User: A methionine on a helix of the target, a BrnT family toxin from Coriobacteriia, sits in the middle of the site facing this 94-residue minibinder.

Target: MRILWDKDKARVNEEKRGVTFEEAAEVLAGSCIAFASNANGEKRFRAVARIRGEYLTVIYADRHGTRRIISARHSSPKERQMYERYNDQRA

Starting binder: SEKERLEKAKEIVIELLKKYNLELVKLEGEDLGIFFFYVKNKKGEQFMMPLFMEDDEVFIIIFPLDGKSRRDIVLQADIEKDLENFEKGLKKIQ

The predicted pose of the binder on its target:
């Protein structure tokens, strides 16, 4: 699996949201839940994981095994609940 | 109302699980407006299905609980607009 991103978008995302695309790549490379994001017209995905005590959500596009990080943020309460319940049942 | 739509969708999901002979292990409701269906098929395979509203749509997801893949959801469907798609997901896991 290959993970790519735009350097300028990563800088803007960190400035606005306090989440690096390096952290987003950790979410995508590790244990996460993922599902389709309700984005306008373009198929995108949302991945949720807990990284060092923080719940992070990564918006990405997936094409031919390559993932492009679009944005990353701290997870909403709903996203945290989905992740926690998924992991509770796996443990 | 959103609450009424979600309650109606919950009842539809319950009936469809019966139709496809899927065991409802438990159902949890949340103050955040999510119903979590925990489901088991004949093979003993387990799934978690969140039913929730987002952007004025009623979605359900079928997550496998086998631990193999975080990205391979079985299905994500709009219950109100594309119930047939959800039924395809249930057939796949039954």
């Amino acid at each position: 699996m290959r993970i790519l991103w735009d350097k300028d978008k990563a800088r803007v995302n960190e400035e606005k949201r306090g989440v690096t695309f390096e952290e987003a790549a950790e979410v995508l490379a590790g244990s996460c839940i993922a599902f389709a994001s309700n984005a306008n017209g373009e198929k995108r995905f949302r991945a949720v994981a807990r990284i060092r005590g923080e719940y992070l959500t990564v918006i990405y596009a997936d094409r031919h095994g390559t993932r492009r990080i679009i944005s990353a943020r701290h997870s909403s309460p709903k996203e945290r609940q989905m992740y926690e319940r998924y992991n509770d049942q796996r443990a | 109302s959103e609450k009424e739509r979600l309650e109606k969708a919950k009842e539809i999901v319950i009936e469809l699980l019966k139709k496809y002979n899927l065991e409802l292990v438990k159902l949890e409701g949340e103050d955040l407006g999510i119903f979590f269906f925990y489901v088991k098929n004949k093979k003993g395979e387990q799934f978690m299905m969140p039913l929730f509203m987002e952007d004025d749509e009623v979605f359900i997801i079928i997550f496998p609980l086998d631990g193999k893949s975080r990205r391979d959801i079985v299905l994500q469907a709009d219950i109100e607009k594309d119930l047939e798609n959800f039924e395809k997901g249930l057939k796949k896991i039954q």

How do the two meet?

Expert: That methionine is M82. Binder strands lie across its helix, which includes Q81, R85 and Y86, while a binder loop runs by the target strand bearing F35 and A36. The structures and binding effects described here may be plausible, but all are computed and none is measured. Each mutant is compared with the baseline, the best design so far.

User: The binder's loop residue R71 rests against target A34 and R67, close to the latter's positive charge. What does R71->L do?

Expert: It is predicted to leave binding about the same. Leucine touches target C32, I33 and A34, and binder R70 gains a hydrogen bond to the backbone of target G30. The like charges apparently cost little.

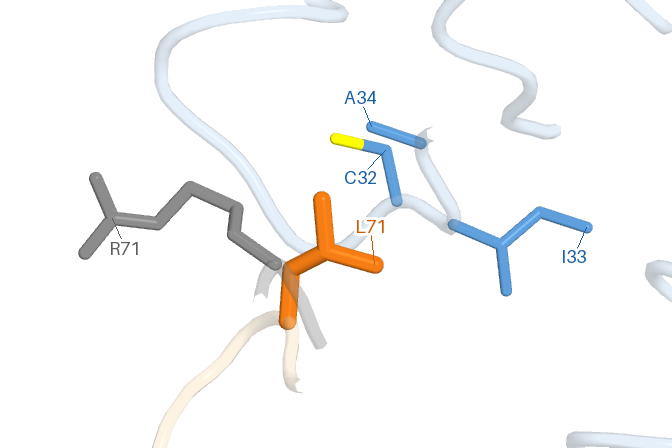
R71->L with the old binder overlaid on the new pose, showing the old side chain in gray, the new in orange and target C32, I33 and A34 in blue. Here and below, any dashes link polar atoms that lie close in one sampled model; the discussion ignores those that don't recur across predictions.

User: On the binder's first strand, K26 only grazes target Q89. What about K26->R?

Expert: No real change in binding is predicted. Arginine hydrogen-bonds to Q89, and binder Y38 to target R85, but such bonds may merely replace ones made with water.

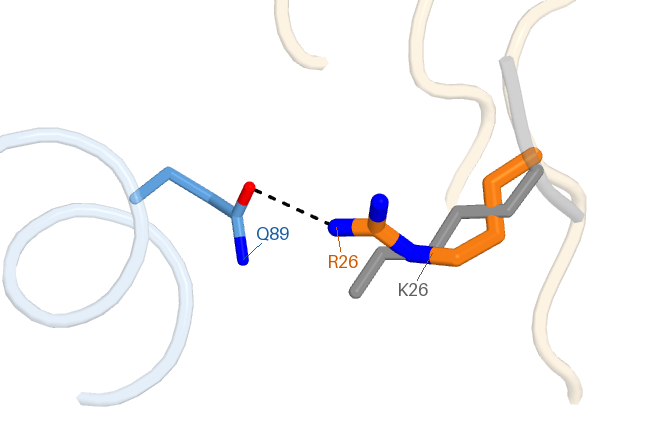
K26->R beside target Q89.

User: Binder L32, in a loop, sits against target P77 and Q81. How does L32->R fare?

Expert: Predicted binding holds steady. Arginine only brushes target P77, K78 and Q81, and binder I73 leaves target F35, suggesting that these contacts are dispensable here.

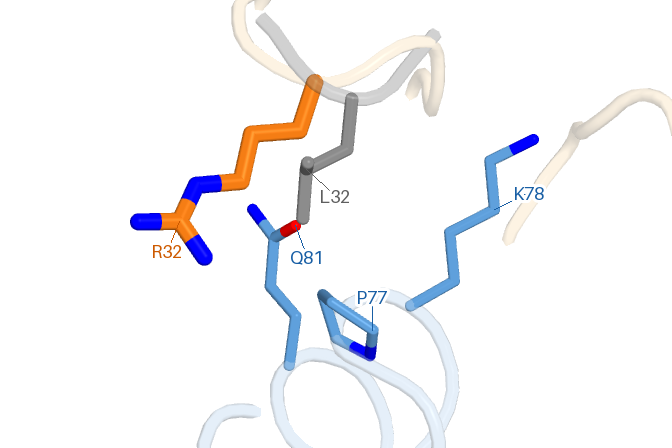
L32->R with target P77, K78 and Q81.

User: Back at binder R71, next to target A34 and R67, what happens with R71->I?

Expert: This mutant is expected to bind much like the baseline. Isoleucine meets target I33 and Y86, while the backbones of binder K68 and S69 hydrogen-bond to target R90 and S31, respectively. The loop seems able to rearrange without net benefit.

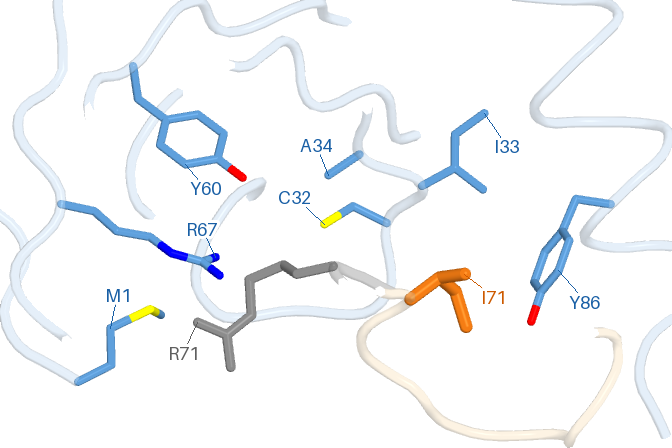
R71->I among target residues including I33, A34, R67 and Y86.

User: E28, on the binder's first strand, forms a salt bridge with target R85. And E28->P?

Expert: Modelled binding is essentially unchanged. Proline makes no lasting target contact, and binder Q76 loses its hold on target A36. However, binder D31 now pairs with R85 and hydrogen-bonds to target Q81, which may compensate.

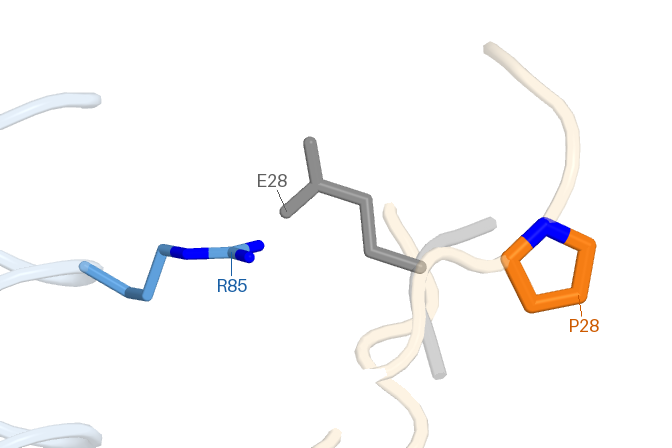
E28->P near target R85.

User: The binder's loop residue R70 hydrogen-bonds to target S31 and leans on S31 and C32. What comes of R70->F?

Expert: Binding is predicted to stay level. The ring still touches both residues and reaches target Y86 and R90, perhaps trading the hydrogen bond for packing of similar worth.

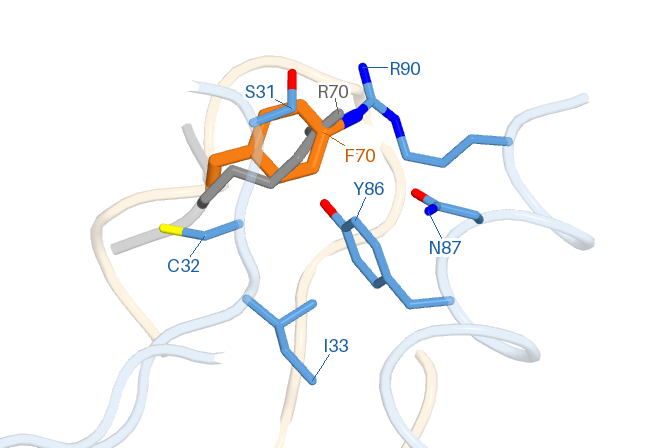
R70->F with target residues including S31, C32, Y86 and R90.

User: F52, on the binder's third strand, lies against target M82. What does F52->W give?

Expert: The predictions show little difference in binding. Tryptophan keeps M82 and adds target F35 and K78, so wider contact alone does not seem to be enough.

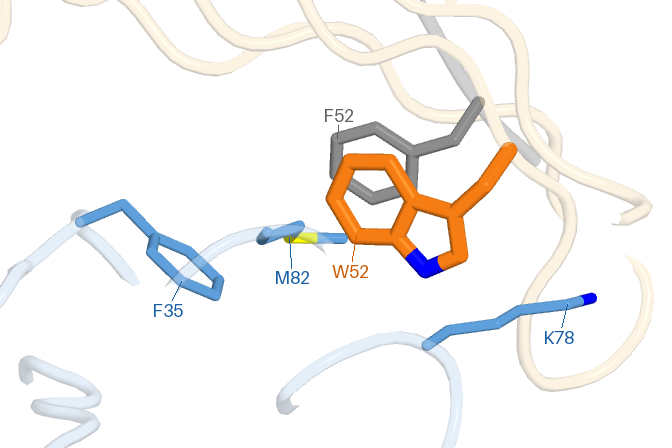
F52->W with target F35, K78 and M82.

User: On the same strand, binder M48 nestles against target R85 and Y86. How about M48->Y?

Expert: This replacement is predicted to weaken binding. Tyrosine retains both contacts and hydrogen-bonds to the backbone of target M82, but binder F63 loses target I33. A rigid ring probably fits less easily than flexible methionine.

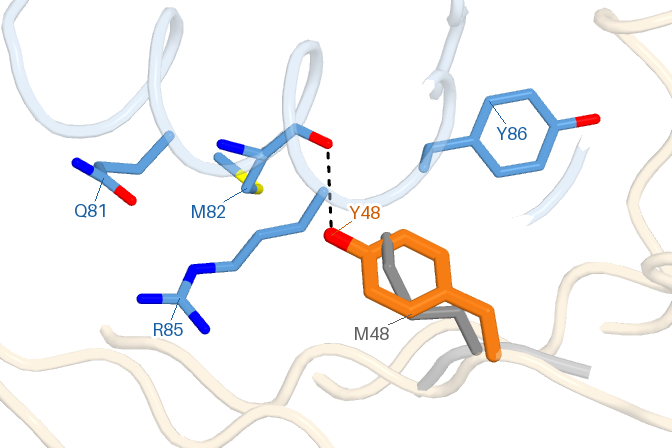
M48->Y with target Q81, M82, R85 and Y86.

User: And M48->E, at that same spot against target R85 and Y86?

Expert: It is predicted to weaken binding greatly. No reliable bound arrangement emerges, so new contacts cannot be described. Despite the nearby arginine, the position probably needs nonpolar packing, and shielding a carboxylate from water is costly.

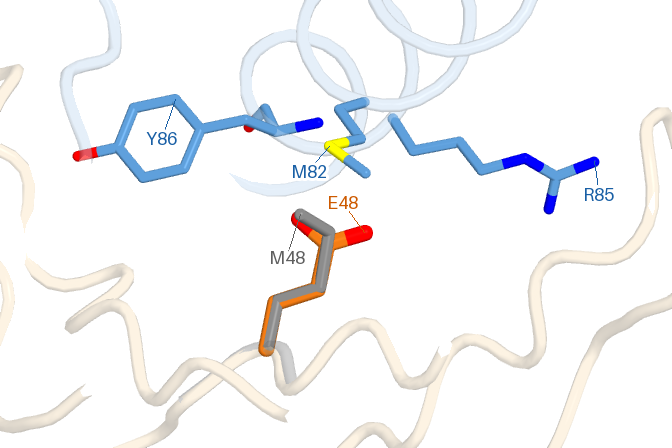
M48->E overlaid on the earlier design's pose, with target M82, R85 and Y86.

User: Binder E54, also on the third strand, makes a salt bridge with target R46. What follows from E54->F?

Expert: Weaker binding is predicted. Phenylalanine lies against R46, but that contact probably cannot repay the lost charge pairing.

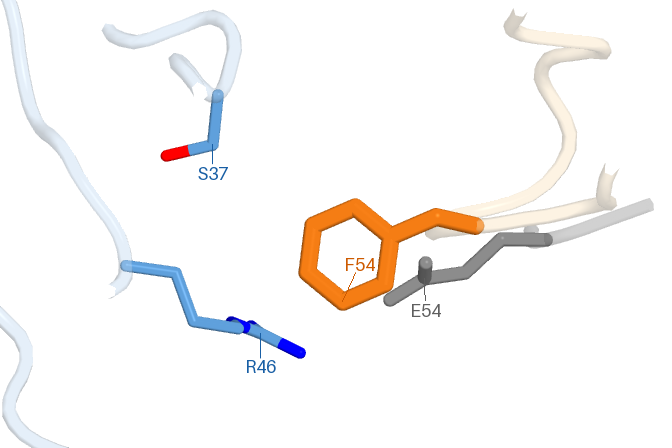
E54->F with target S37 and R46.

User: Y38, on the binder's second strand, contacts target Q89. What about Y38->E?

Expert: The change is expected to weaken binding. Glutamate scarcely reaches Q89, which suggests that the broad ring supplies useful packing at this end of the helix.

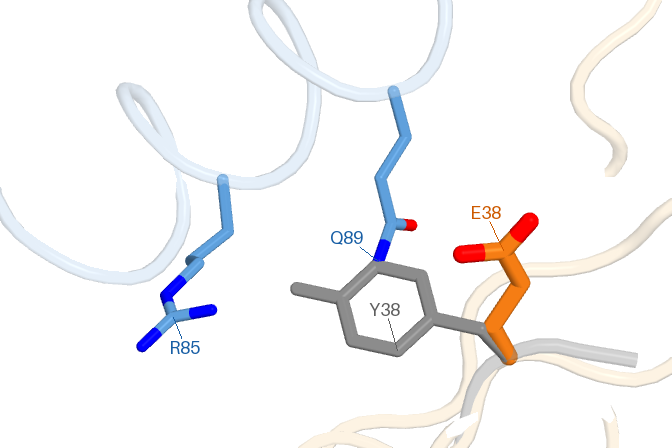
Y38->E with target R85 and Q89.

User: Returning to binder R70, beside target S31 and C32, how does R70->L compare?

Expert: It makes no appreciable difference to predicted binding, so the starting design remains the baseline. Leucine touches target Y86 instead. As with phenylalanine, the loop appears to tolerate a different set of contacts.

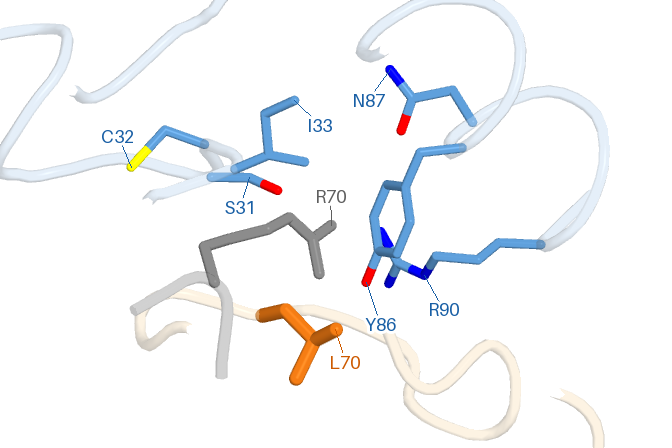
R70->L with target residues including S31, C32 and Y86.

User: What about F52->Y, where the binder's ring meets target M82?

Expert: This mutant is predicted to strengthen binding and becomes the baseline. Tyrosine touches target K78 as well as M82. In the binder's loop, V74 takes over from I73 against target F35, and Q76 exchanges its earlier contacts with target A36 for a hydrogen bond between backbones. Since tryptophan also reaches K78, the loop adjustment may matter more, though the contacts do not settle this.

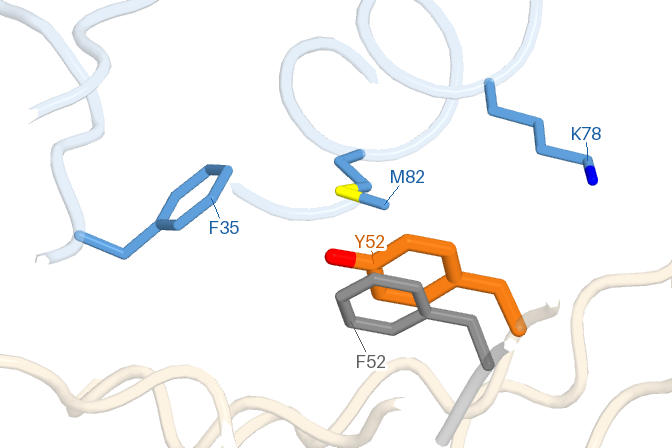
F52->Y with target F35, K78 and M82.

User: F36, on the binder's second strand, covers target Q81, M82 and R85. What is the effect of F36->D?

Expert: Binding is predicted to weaken sharply. The mutant cannot be placed on the target with confidence. Aspartate likely leaves a gap over the helix and puts a charge beside the nonpolar M82.

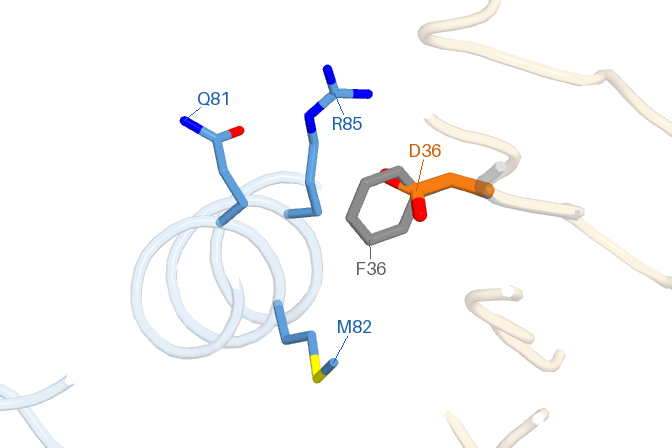
F36->D overlaid on the earlier design's pose, with target Q81, M82 and R85.

User: E30, on the binder's first strand, has a salt bridge to target R85. How does E30->S do?

Expert: It is predicted to strengthen binding, and joins Y52 in the baseline. Serine and binder D31 both hydrogen-bond to target Q81, and binder L32 gains contact with target K78. The smaller residue may let this stretch settle against the helix, while binder E28 remains available to R85.

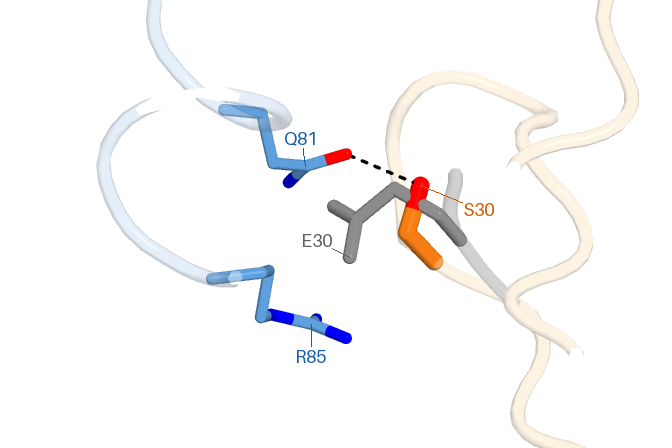
E30->S with target Q81 and R85.

User: In this baseline, the binder's loop residue V74 only skims target F35 and A36. What does V74->P do?

Expert: Stronger binding is predicted, and the replacement is kept. The backbone of P74 hydrogen-bonds to that of target A36, necessarily through proline's carbonyl. Binder I73 gains target F45, and binder R71 is no longer close to target R67. Proline may hold the loop in a shape suited to the target strand.

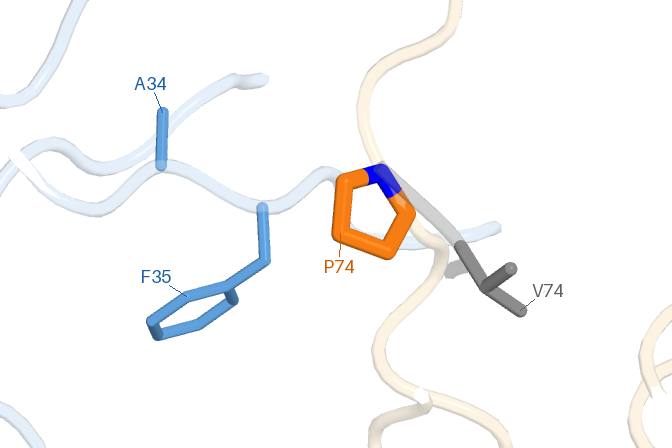
V74->P with target A34 and F35.

User: Which design comes out best overall?

Expert: The one carrying F52->Y, E30->S and V74->P. It is predicted to bind far better than the start, and its interface is modelled with confidence.

Final binder: SEKERLEKAKEIVIELLKKYNLELVKLEGSDLGIFFFYVKNKKGEQFMMPLYMEDDEVFIIIFPLDGKSRRDIPLQADIEKDLENFEKGLKKIQ

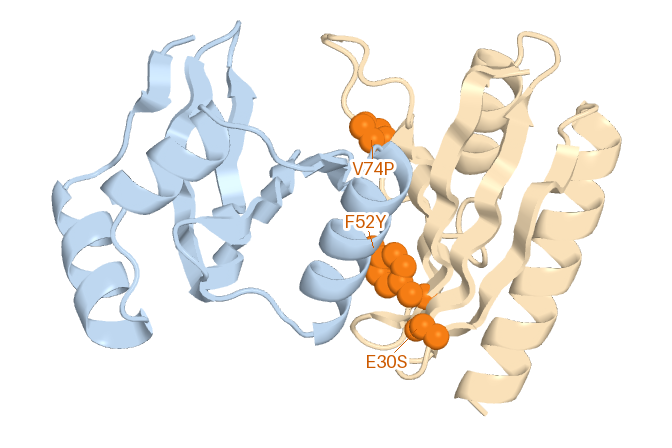
The whole final complex, with the target pale blue, the binder pale orange and side chains that differ from the start as orange spheres.

User: What does this target want from a binder?

Expert: The predictions favor a largely nonpolar sheet over the target helix. On the binder, that means an aromatic F36 over target Q81, M82 and R85, a flexible M48 against R85 and Y86, and the Y38 ring by Q89. At binder position 52, beside target M82, tyrosine is preferred to phenylalanine or tryptophan.

Around that core, they favor an acidic binder E54 for target R46, a small polar S30 for target Q81, and proline at 74, where the binder's backbone pairs with target A36. The replacements at binder positions 26, 28, 32, 70 and 71 make little predicted difference, even when they add contacts. The predictions argue against acidic side chains at binder positions 36, 38 and 48, a bulky ring at 48, and giving up the salt bridge at 54.